User: The target is a peptidase C51 domain-containing protein from Actinomycetes, and the binder is an 87-residue minibinder.

Target sequence: MSAIRTAKTTAVAGAVLAMSLGSLMTAGPAHAATAPGKLVAQQALGQYTSSNAEVQKRKYEGDAKGGDSERNNCNFYTGFWTAKANLRWDRTSAPRQGTITNRQACGTSKGYMYIKVGGAWKKKWTDVKWTSRAWCADFAKYAWYWGKADISGLNAAADSFRAYGKAKHTWHTKAQVVSGRYRPKPGDVVSYDDNGDGRADHVGVVTSYSSARKVYHSVEGNTSLERLTYKKSQPATAGRVLGYTTPKAR

Starting binder: PTVVEVFEILLEPYVNDDDPAFAKYMKEFKKLIEEAKGKTLEETREMIRELLRKMRAEGVNLTEKDIDWMVNLLMEAYEHQIAQAAQ

Co-folded model of the target and the binder:
């Protein structure tokens, strides 16, 4: 006899409808195409909430000079994607990715680079210039990557999430949220147009949504105060919001 | 953030904050943290795991991997919190 039926029913109504469809189907690796949103939200929340000292440092931008933080626009998240793009990631042995600090991500350091010589990949220890750039998209893409989302087509531009959503048919406009045709979900990327040009210039990772209040919580990179910020009760239909992109499974 | 604040944040993908179950689980976790005073870290870890498994039994969509993930983050926050209080 269960005294907790109400909570179970409420959770099912609010969060679990897609899961009941998944549980009715035979699951396999190909059927891991269920929406990765919870895993994405976990990754974003984990980066914000971890008390591990190295993870906590990721919230902030690195200091290329050791004292002037005004124009850094670099940290672990920019370094992560620079390493994957430039150093041919070797997840088993290379010291490049697991040891990137904010300071390293804001400058040049030694690292392994794989180059193609005579048709074969050769490891070369050389200087690597890490990328300094606005990193809200790098953070969102990081959460998607480890959350098992398909990240094809995404890049460091905030607007690449809107383009992804249009191409993969998971872009949802603010008007759809106003009308109730769409409810933002954990793992969605919210796209913002702060400069008014119709393109996204900032993004955040949605971690929860209340349809009754039409508000979401998010974790967002490259913000002004904490740099990686947890934001509560953001109006889902605020003027700056363009829309929401839902991740496809990898 | 405090261990209670971390729990509140980590719960979001599973239970909406306007769901009555959210307030219930927050109350249970706060009580757990009070009861953890005087327990070893290993005992506290198991108390947290047991609560999360109870939530799963009550219909929260948590896998064992989700539970392991939450336990590790909550214990990181708890250990950090008690270390700061001892200073």
């Amino acid at each position: 006899m269960s005294a907790i039926r109400t909570a179970k029913t409420t959770a099912v109504a609010g969060a679990v409808l897609a899961m009941s469809l998944g549980s009715l189907m035979t699951a396999g690796p190909a059927h891991a195409a269920t929406a990765p949103g919870k895993l994405v939200a976990q990754q974003a929340l984990g980066q914000y909430t971890s008390s591990n000292a190295e993870v906590q440092k990721r919230k902030y931008e690195g200091d290329a000079k050791g004292g002037d933080s005004e124009r850094n626009n670099c940290n672990f998240y920019t370094g992560f994607w620079t390493a994957k793009a430039n150093l041919r990631w070797d997840r088993t042995s290379a010291p490049r990715q697991g040891t990137i600090t904010n300071r390293q991500a804001c400058g040049t350091s030694k690292g392994y680079m794989y180059i193609k010589v005579g048709g074969a990949w050769k490891k070369k220890w050389t200087d690597v210039k890490w990328t300094s750039r606005a990193w809200c998209a790098d953070f969102a893409k990081y959460a998607w990557y480890w959350g098992k989302a398909d990240i094809s087509g995404l890049n460091a531009a905030a607007d690449s999430f809107r383009a992804y959503g249009k191409a993969k048919h998971t872009w949802h406009t603010k008007a759809q949220v106003v009308s109730g045709r769409y409810r933002p979900k954990p793992g969605d990327v919210v796209s913002y147009d702060d400069n008014g040009d119709g393109r996204a210039d900032h993004v955040g990772v949605v971690t929860s949504y209340s349809s009754a209040r039409k508000v979401y919580h998010s974790v967002e990179g490259n913000t002004s105060l904490e740099r990686l910020t947890y934001k509560k009760s953001q109006p889902a239909t605020a003027g700056r919001v363009l829309g929401y992109t839902t991740p496809k499974a990898r | 953030p405090t261990v209670v604040e971390v729990f509140e944040i980590l719960l979001e993908p599973y239970v909406n904050d306007d769901d009555p179950a959210f307030a219930k689980y927050m109350k249970e976790f706060k009580k757990l943290i009070e009861e953890a005073k005087g327990k070893t870290l290993e005992e506290t870890r198991e108390m947290i795991r047991e609560l999360l498994r109870k939530m799963r039994a009550e219909g929260v969509n948590l896998t064992e991997k989700d539970i392991d993930w939450m336990v590790n983050l909550l214990m990181e926050a708890y250990e950090h919190q008690i270390a700061q209080a001892a200073q």

How does it sit?

Advisor: Helix 1 packs V6, I9 and P13 against a target helix bearing L45, Y48 and T49, while its E12 hydrogen-bonds to target T207 and Y230. In the following loop, D17 forms a salt bridge with target R213. Helix 4 brings D66 and W69 to target Q42, and L73, E76 and H80 to the target's S50–N52 loop.

All structures and binding effects here are computed predictions, not measurements. Each variant is built on and compared with the incumbent, the best design so far.

User: What does N61Y/H80T do?

Advisor: It is predicted to bind far more weakly. Loop residue N61 makes a backbone hydrogen bond with target K38, and H80 rests on target S51. The variant has no reliable pose, so the responsible change is unclear.

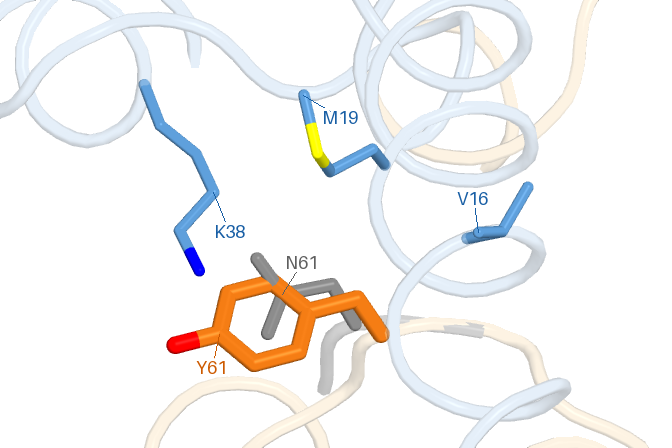
N61Y near target V16, M19 and K38, with the old side chain gray, the new one orange and target residues blue. Here and below, any dashes link polar atoms that lie close in one sampled model; the description keeps to bonds found in a majority of the models.

User: And E8D/N16Q?

Advisor: Predicted binding is stronger, making this the incumbent. Position 8 only grazes target K232 either way. N16 brushes target Y209, whereas the longer Q16 packs against target S210. The pose also moves: binder E76 gains packing on target S51 and N52, while I9 and E12 lose some contacts. Glutamine's reach may help, but its effect isn't isolated.

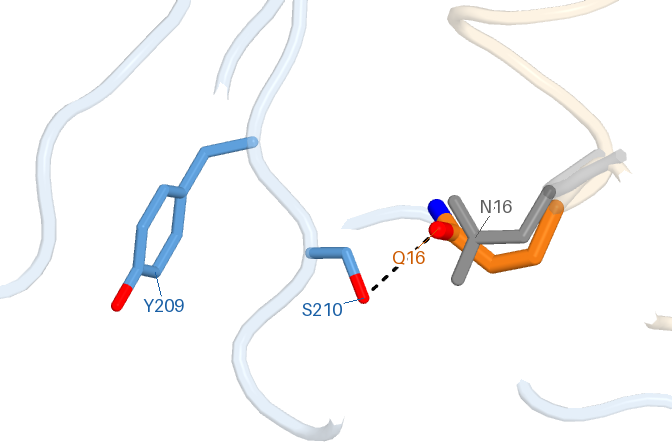
N16Q beside target Y209 and S210, with the old binder overlaid on the new pose.

User: What about I9Y/D19R?

Advisor: It ranks far lower, with no dependable placement. I9 nestles against target Y48, T49 and Y230, where tyrosine may fit poorly. The charge reversal at loop position 19, previously without steady contact, could also matter.

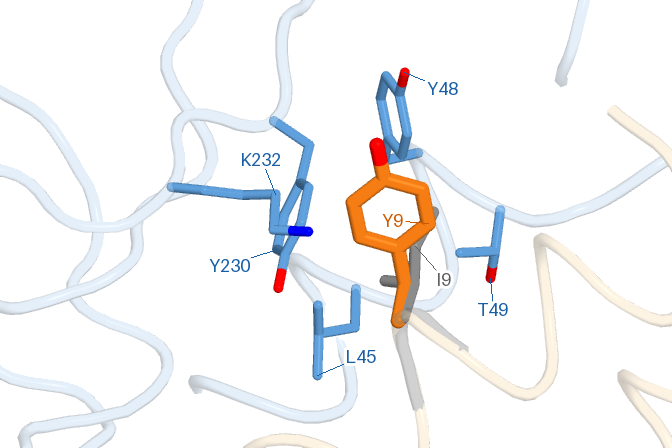
I9Y overlaid on the earlier pose, near target Y48, T49 and Y230.

User: L10T/Q16L?

Advisor: The modelled interaction gets much weaker, and the pose becomes uncertain. L10 in helix 1 skims target L45 and T49, and Q16 lies against target S210. Threonine is less helix-friendly and leucine lacks glutamine's amide, so either might contribute.

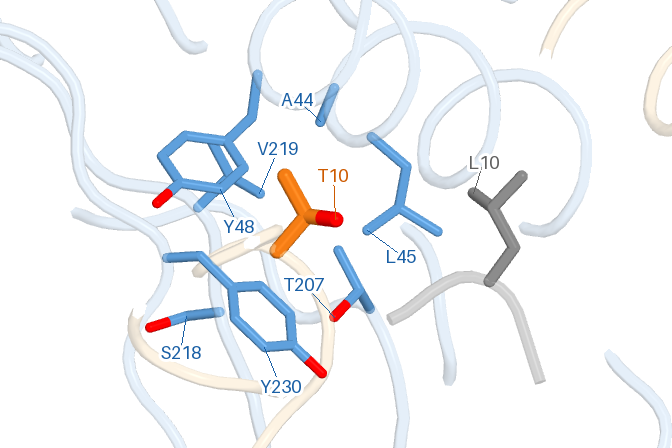
L10T overlaid on the earlier pose, near target L45, Y48 and Y230.

User: How does R53T/E76Q fare?

Advisor: It is predicted to bind far worse. Position 53, in helix 3, has no steady contact either way. Q76 retains E76's hydrogen bonds to target S50 and the S51 backbone, but loses its packing along that loop as the binder shifts. Those bonds alone apparently aren't enough.

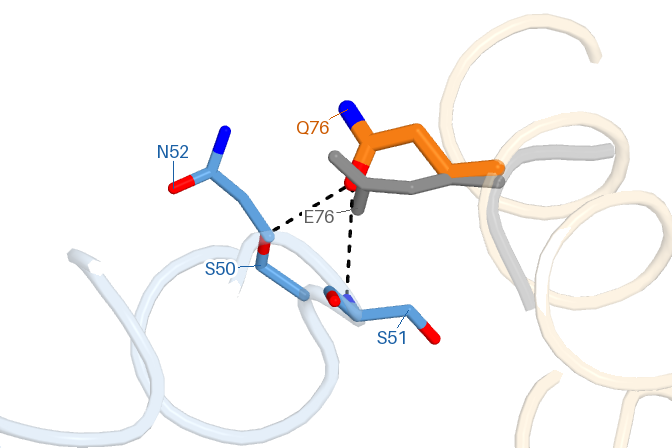
E76Q beside target S50, S51 and N52.

User: V6Y/D66S?

Advisor: Predicted binding is much weaker, with no trustworthy pose. V6 packs against target T49, while D66 forms a salt bridge with target K38 and a hydrogen bond with Q42. Serine cannot supply that charge, and tyrosine may crowd the valine's place.

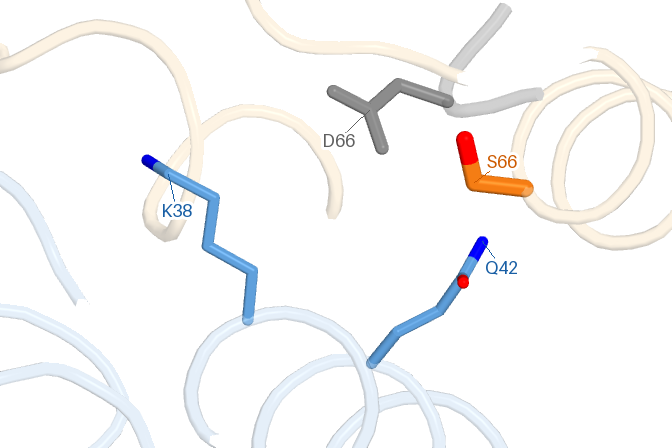
D66S near target K38 and Q42.

User: What happens with I9V/R56I?

Advisor: This ranks far lower and cannot be placed reliably. Valine offers one carbon fewer to target Y48, T49 and Y230. R56 has no steady target contact, though replacing it could affect helix 3.

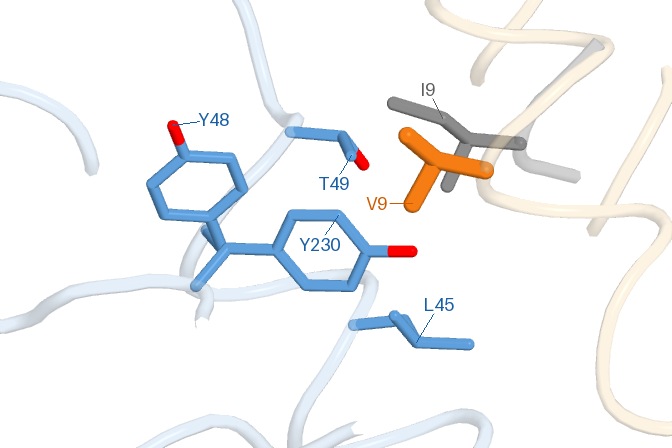
I9V near target L45, Y48, T49 and Y230.

User: And I9M/Q16W?

Advisor: It is predicted to bind much more weakly, and its position is unresolved. Flexible methionine replaces branched isoleucine against the target's tyrosines, and a bulky ring replaces glutamine at target S210. Either could spoil the fit.

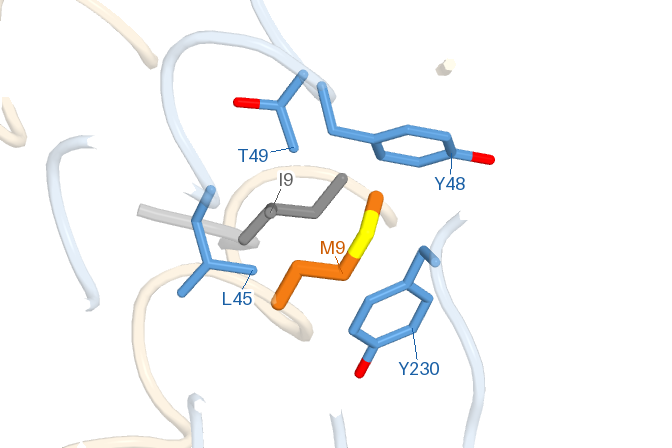
I9M near target L45, Y48, T49 and Y230.

User: R53Y/E76D?

Advisor: The modelled interaction gets far weaker, leaving no credible pose. Aspartate keeps E76's charge but may not reach the target's S50–N52 loop. However, both variants at 76 so far also replace R53, which could matter despite lacking steady target contact.

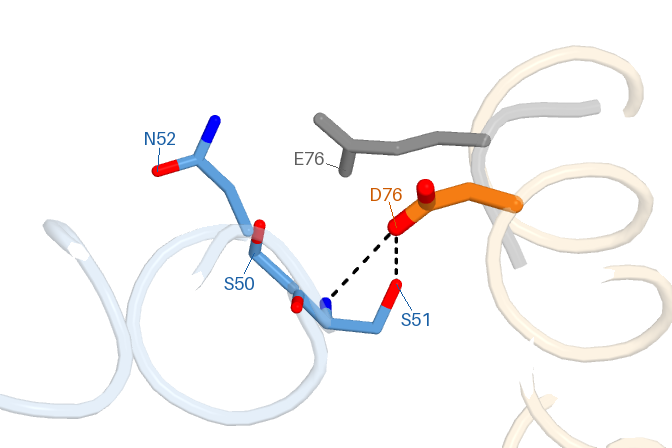
E76D near target S50, S51 and N52.

User: What about G59S/A77L?

Advisor: It ranks much lower, without a convincing pose. G59 has no steady contact, and A77 just brushes target S51. Serine might strain the binder's loop, or leucine crowd the target's, but the contacts don't settle it.

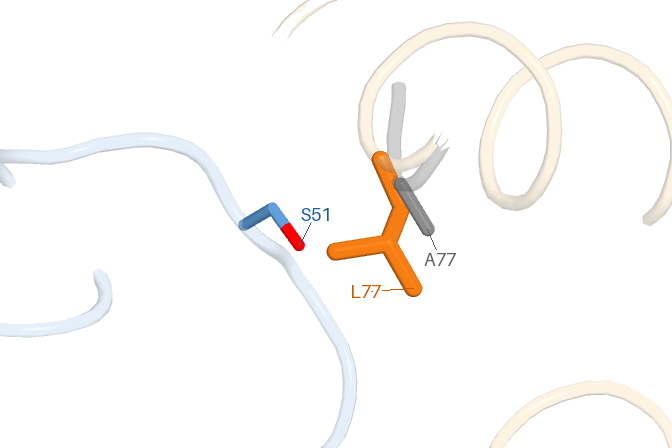
A77L overlaid on the earlier pose, near target S51.

User: L10H/E50D?

Advisor: Predicted binding is about the same, so the incumbent stays. Where L10 only skims target L45 and T49, H10 packs on both and hydrogen-bonds to T49. Binder position 50 remains without steady contact. The pose shifts, and lost contacts at binder V6, D66 and L73 may offset the gains.

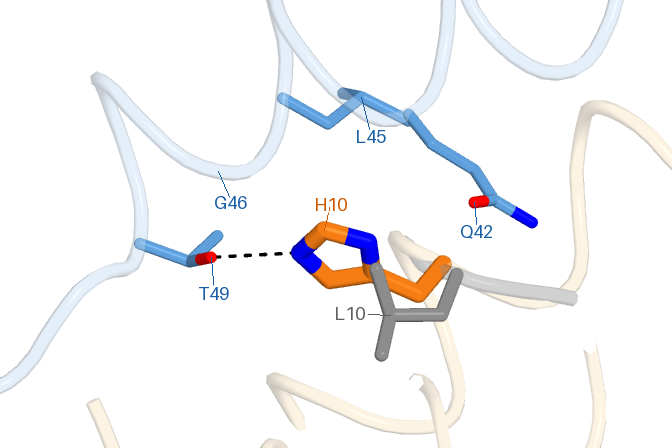
L10H near target L45 and T49, with the old binder overlaid on the new pose.

User: How about I9V/A57I?

Advisor: It is predicted to bind far worse. V9 keeps target T49 and Y230 but loses Y48, and binder E76 loses packing on target S51. Position 57 has no steady contact either way. Every replacement of I9 fares badly, suggesting its shape matters, although each has a companion change.

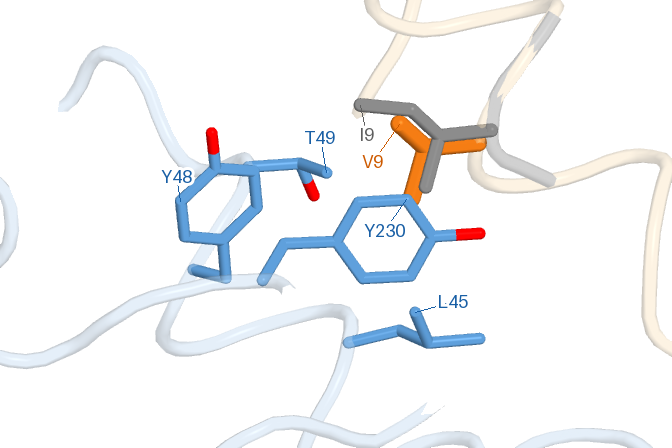
I9V beside target L45, Y48, T49 and Y230.

User: Y14K/E58F?

Advisor: This one ranks far lower. Y14 lightly touches target Q42, whereas K14 puts a positive charge near target K38, so repulsion is plausible. Neither residue at 58, in helix 3, contacts the target steadily.

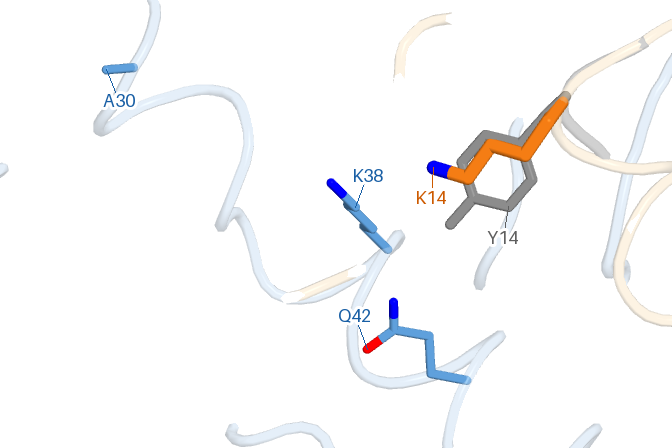
Y14K near target K38 and Q42.

User: And E12N/K39A?

Advisor: It is predicted to bind much more tightly and becomes the incumbent. E12 hydrogen-bonds to target H217 and Y230 and forms a salt bridge with K232. In a shifted pose, N12 keeps H217, gives up the other two and hydrogen-bonds to target S208. A short, neutral amide may suit these strands better, though K39A, in a loop without steady contact, could contribute.

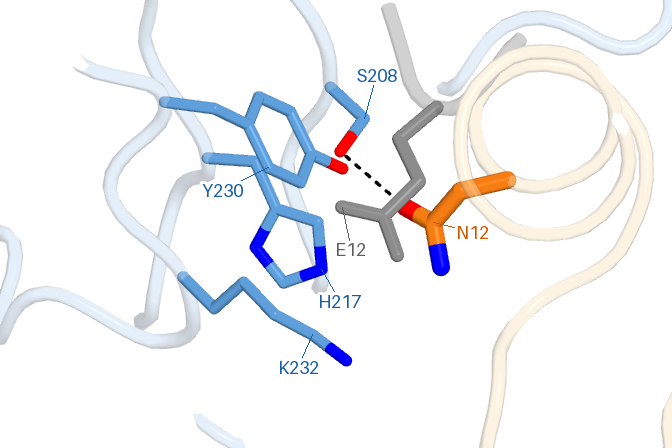
E12N among target S208, H217, Y230 and K232.

User: What does E42Q/E76P do?

Advisor: It ranks about level, and the incumbent stays. Binder position 42 has no steady contact either way. P76 loses glutamate's hydrogen bonds and only grazes target S51. As the pose moves, binder H80 leaves S51 and binder A77 gains a backbone hydrogen bond to it. That may compensate, so E76 appears dispensable in this setting.

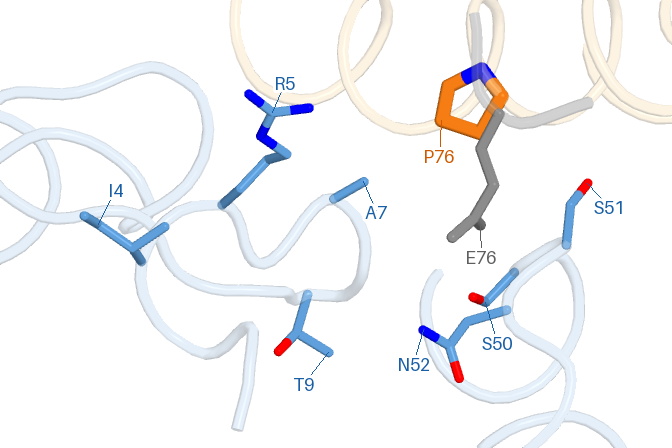
E76P near target S50, S51 and N52.

User: T63R/N72Y?

Advisor: Predicted binding is far weaker. Loop position 63 trades a light touch on target K38 for one on L39, and position 72 still lacks steady contact. The damage may be indirect: the binder shifts, Q16 leaves target S210, and N12 exchanges its hydrogen bonds to target S208 and H217 for a backbone bond with S208 and one to Y230.

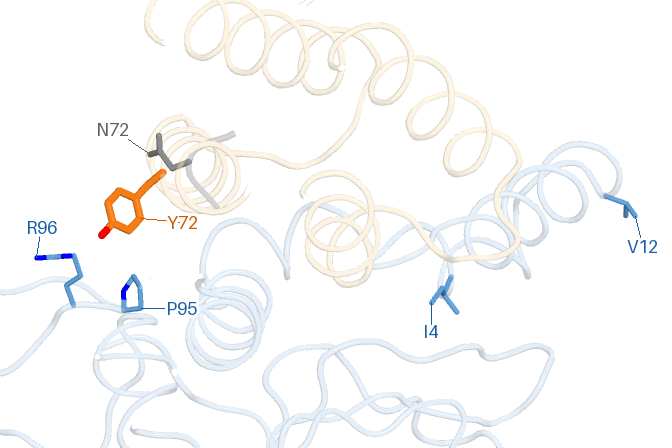
N72Y with target I4, V12, P95 and R96.

User: And P13L/K65N?

Advisor: The modelled interaction gets stronger, and this becomes the incumbent. P13 packs on target L45, while L13, in an adjusted pose, also reaches target P186. Leucine plausibly covers this nonpolar patch better and suits helix 1. Position 65 has no steady contact either way, but its contribution cannot be separated.

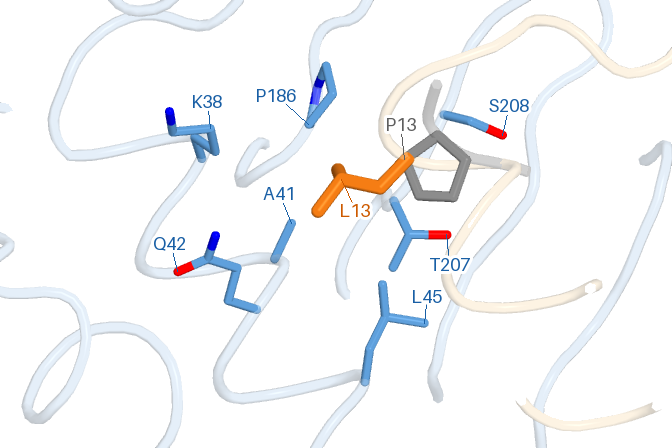
P13L near target A41, L45 and P186.

User: Which design comes out best?

Advisor: The one carrying E8D/E12N/P13L/N16Q/K39A/K65N. It ranks far above the start, and its interface is predicted with confidence.

Final binder: PTVVEVFDILLNLYVQDDDPAFAKYMKEFKKLIEEAKGATLEETREMIRELLRKMRAEGVNLTENDIDWMVNLLMEAYEHQIAQAAQ

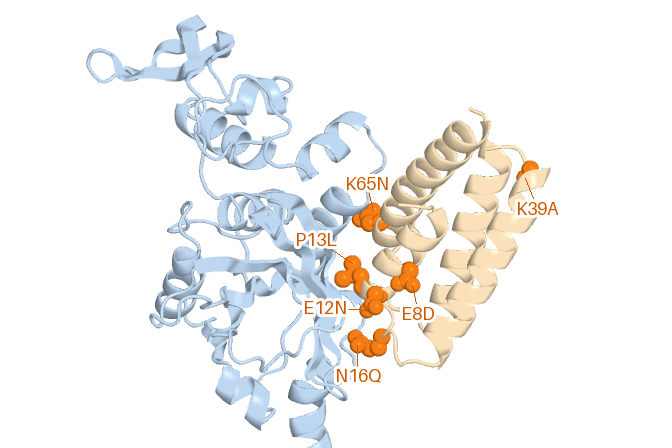
The final complex, with the target pale blue, the binder pale orange and side chains differing from the start as orange spheres.

User: What does this target want from a binder?

Advisor: The predictions favor compact nonpolar side chains on helix 1: V6 against target T49, I9 against Y48, T49 and Y230, and L13 against L45 and P186. They favor amides along the target's strands, with N12 bonding to S208 and H217, and Q16 meeting S210 and the Y209 backbone. Aspartates at binder positions 8, 17 and 66 pair with target K232, R213 and K38 respectively.

Binder Y14 hydrogen-bonds to target Q42. On helix 4, W69 covers target Q42 and L45, and L73, E76 and H80 meet the S50–N52 loop, though proline at 76 is tolerated in one variant.

The predictions argue against replacing I9, putting lysine at 14 near target K38, using leucine or tryptophan at 16, or pairing a bulky residue at 6 with loss of the acid at 66. Since every change comes with a partner, these preferences remain inferences.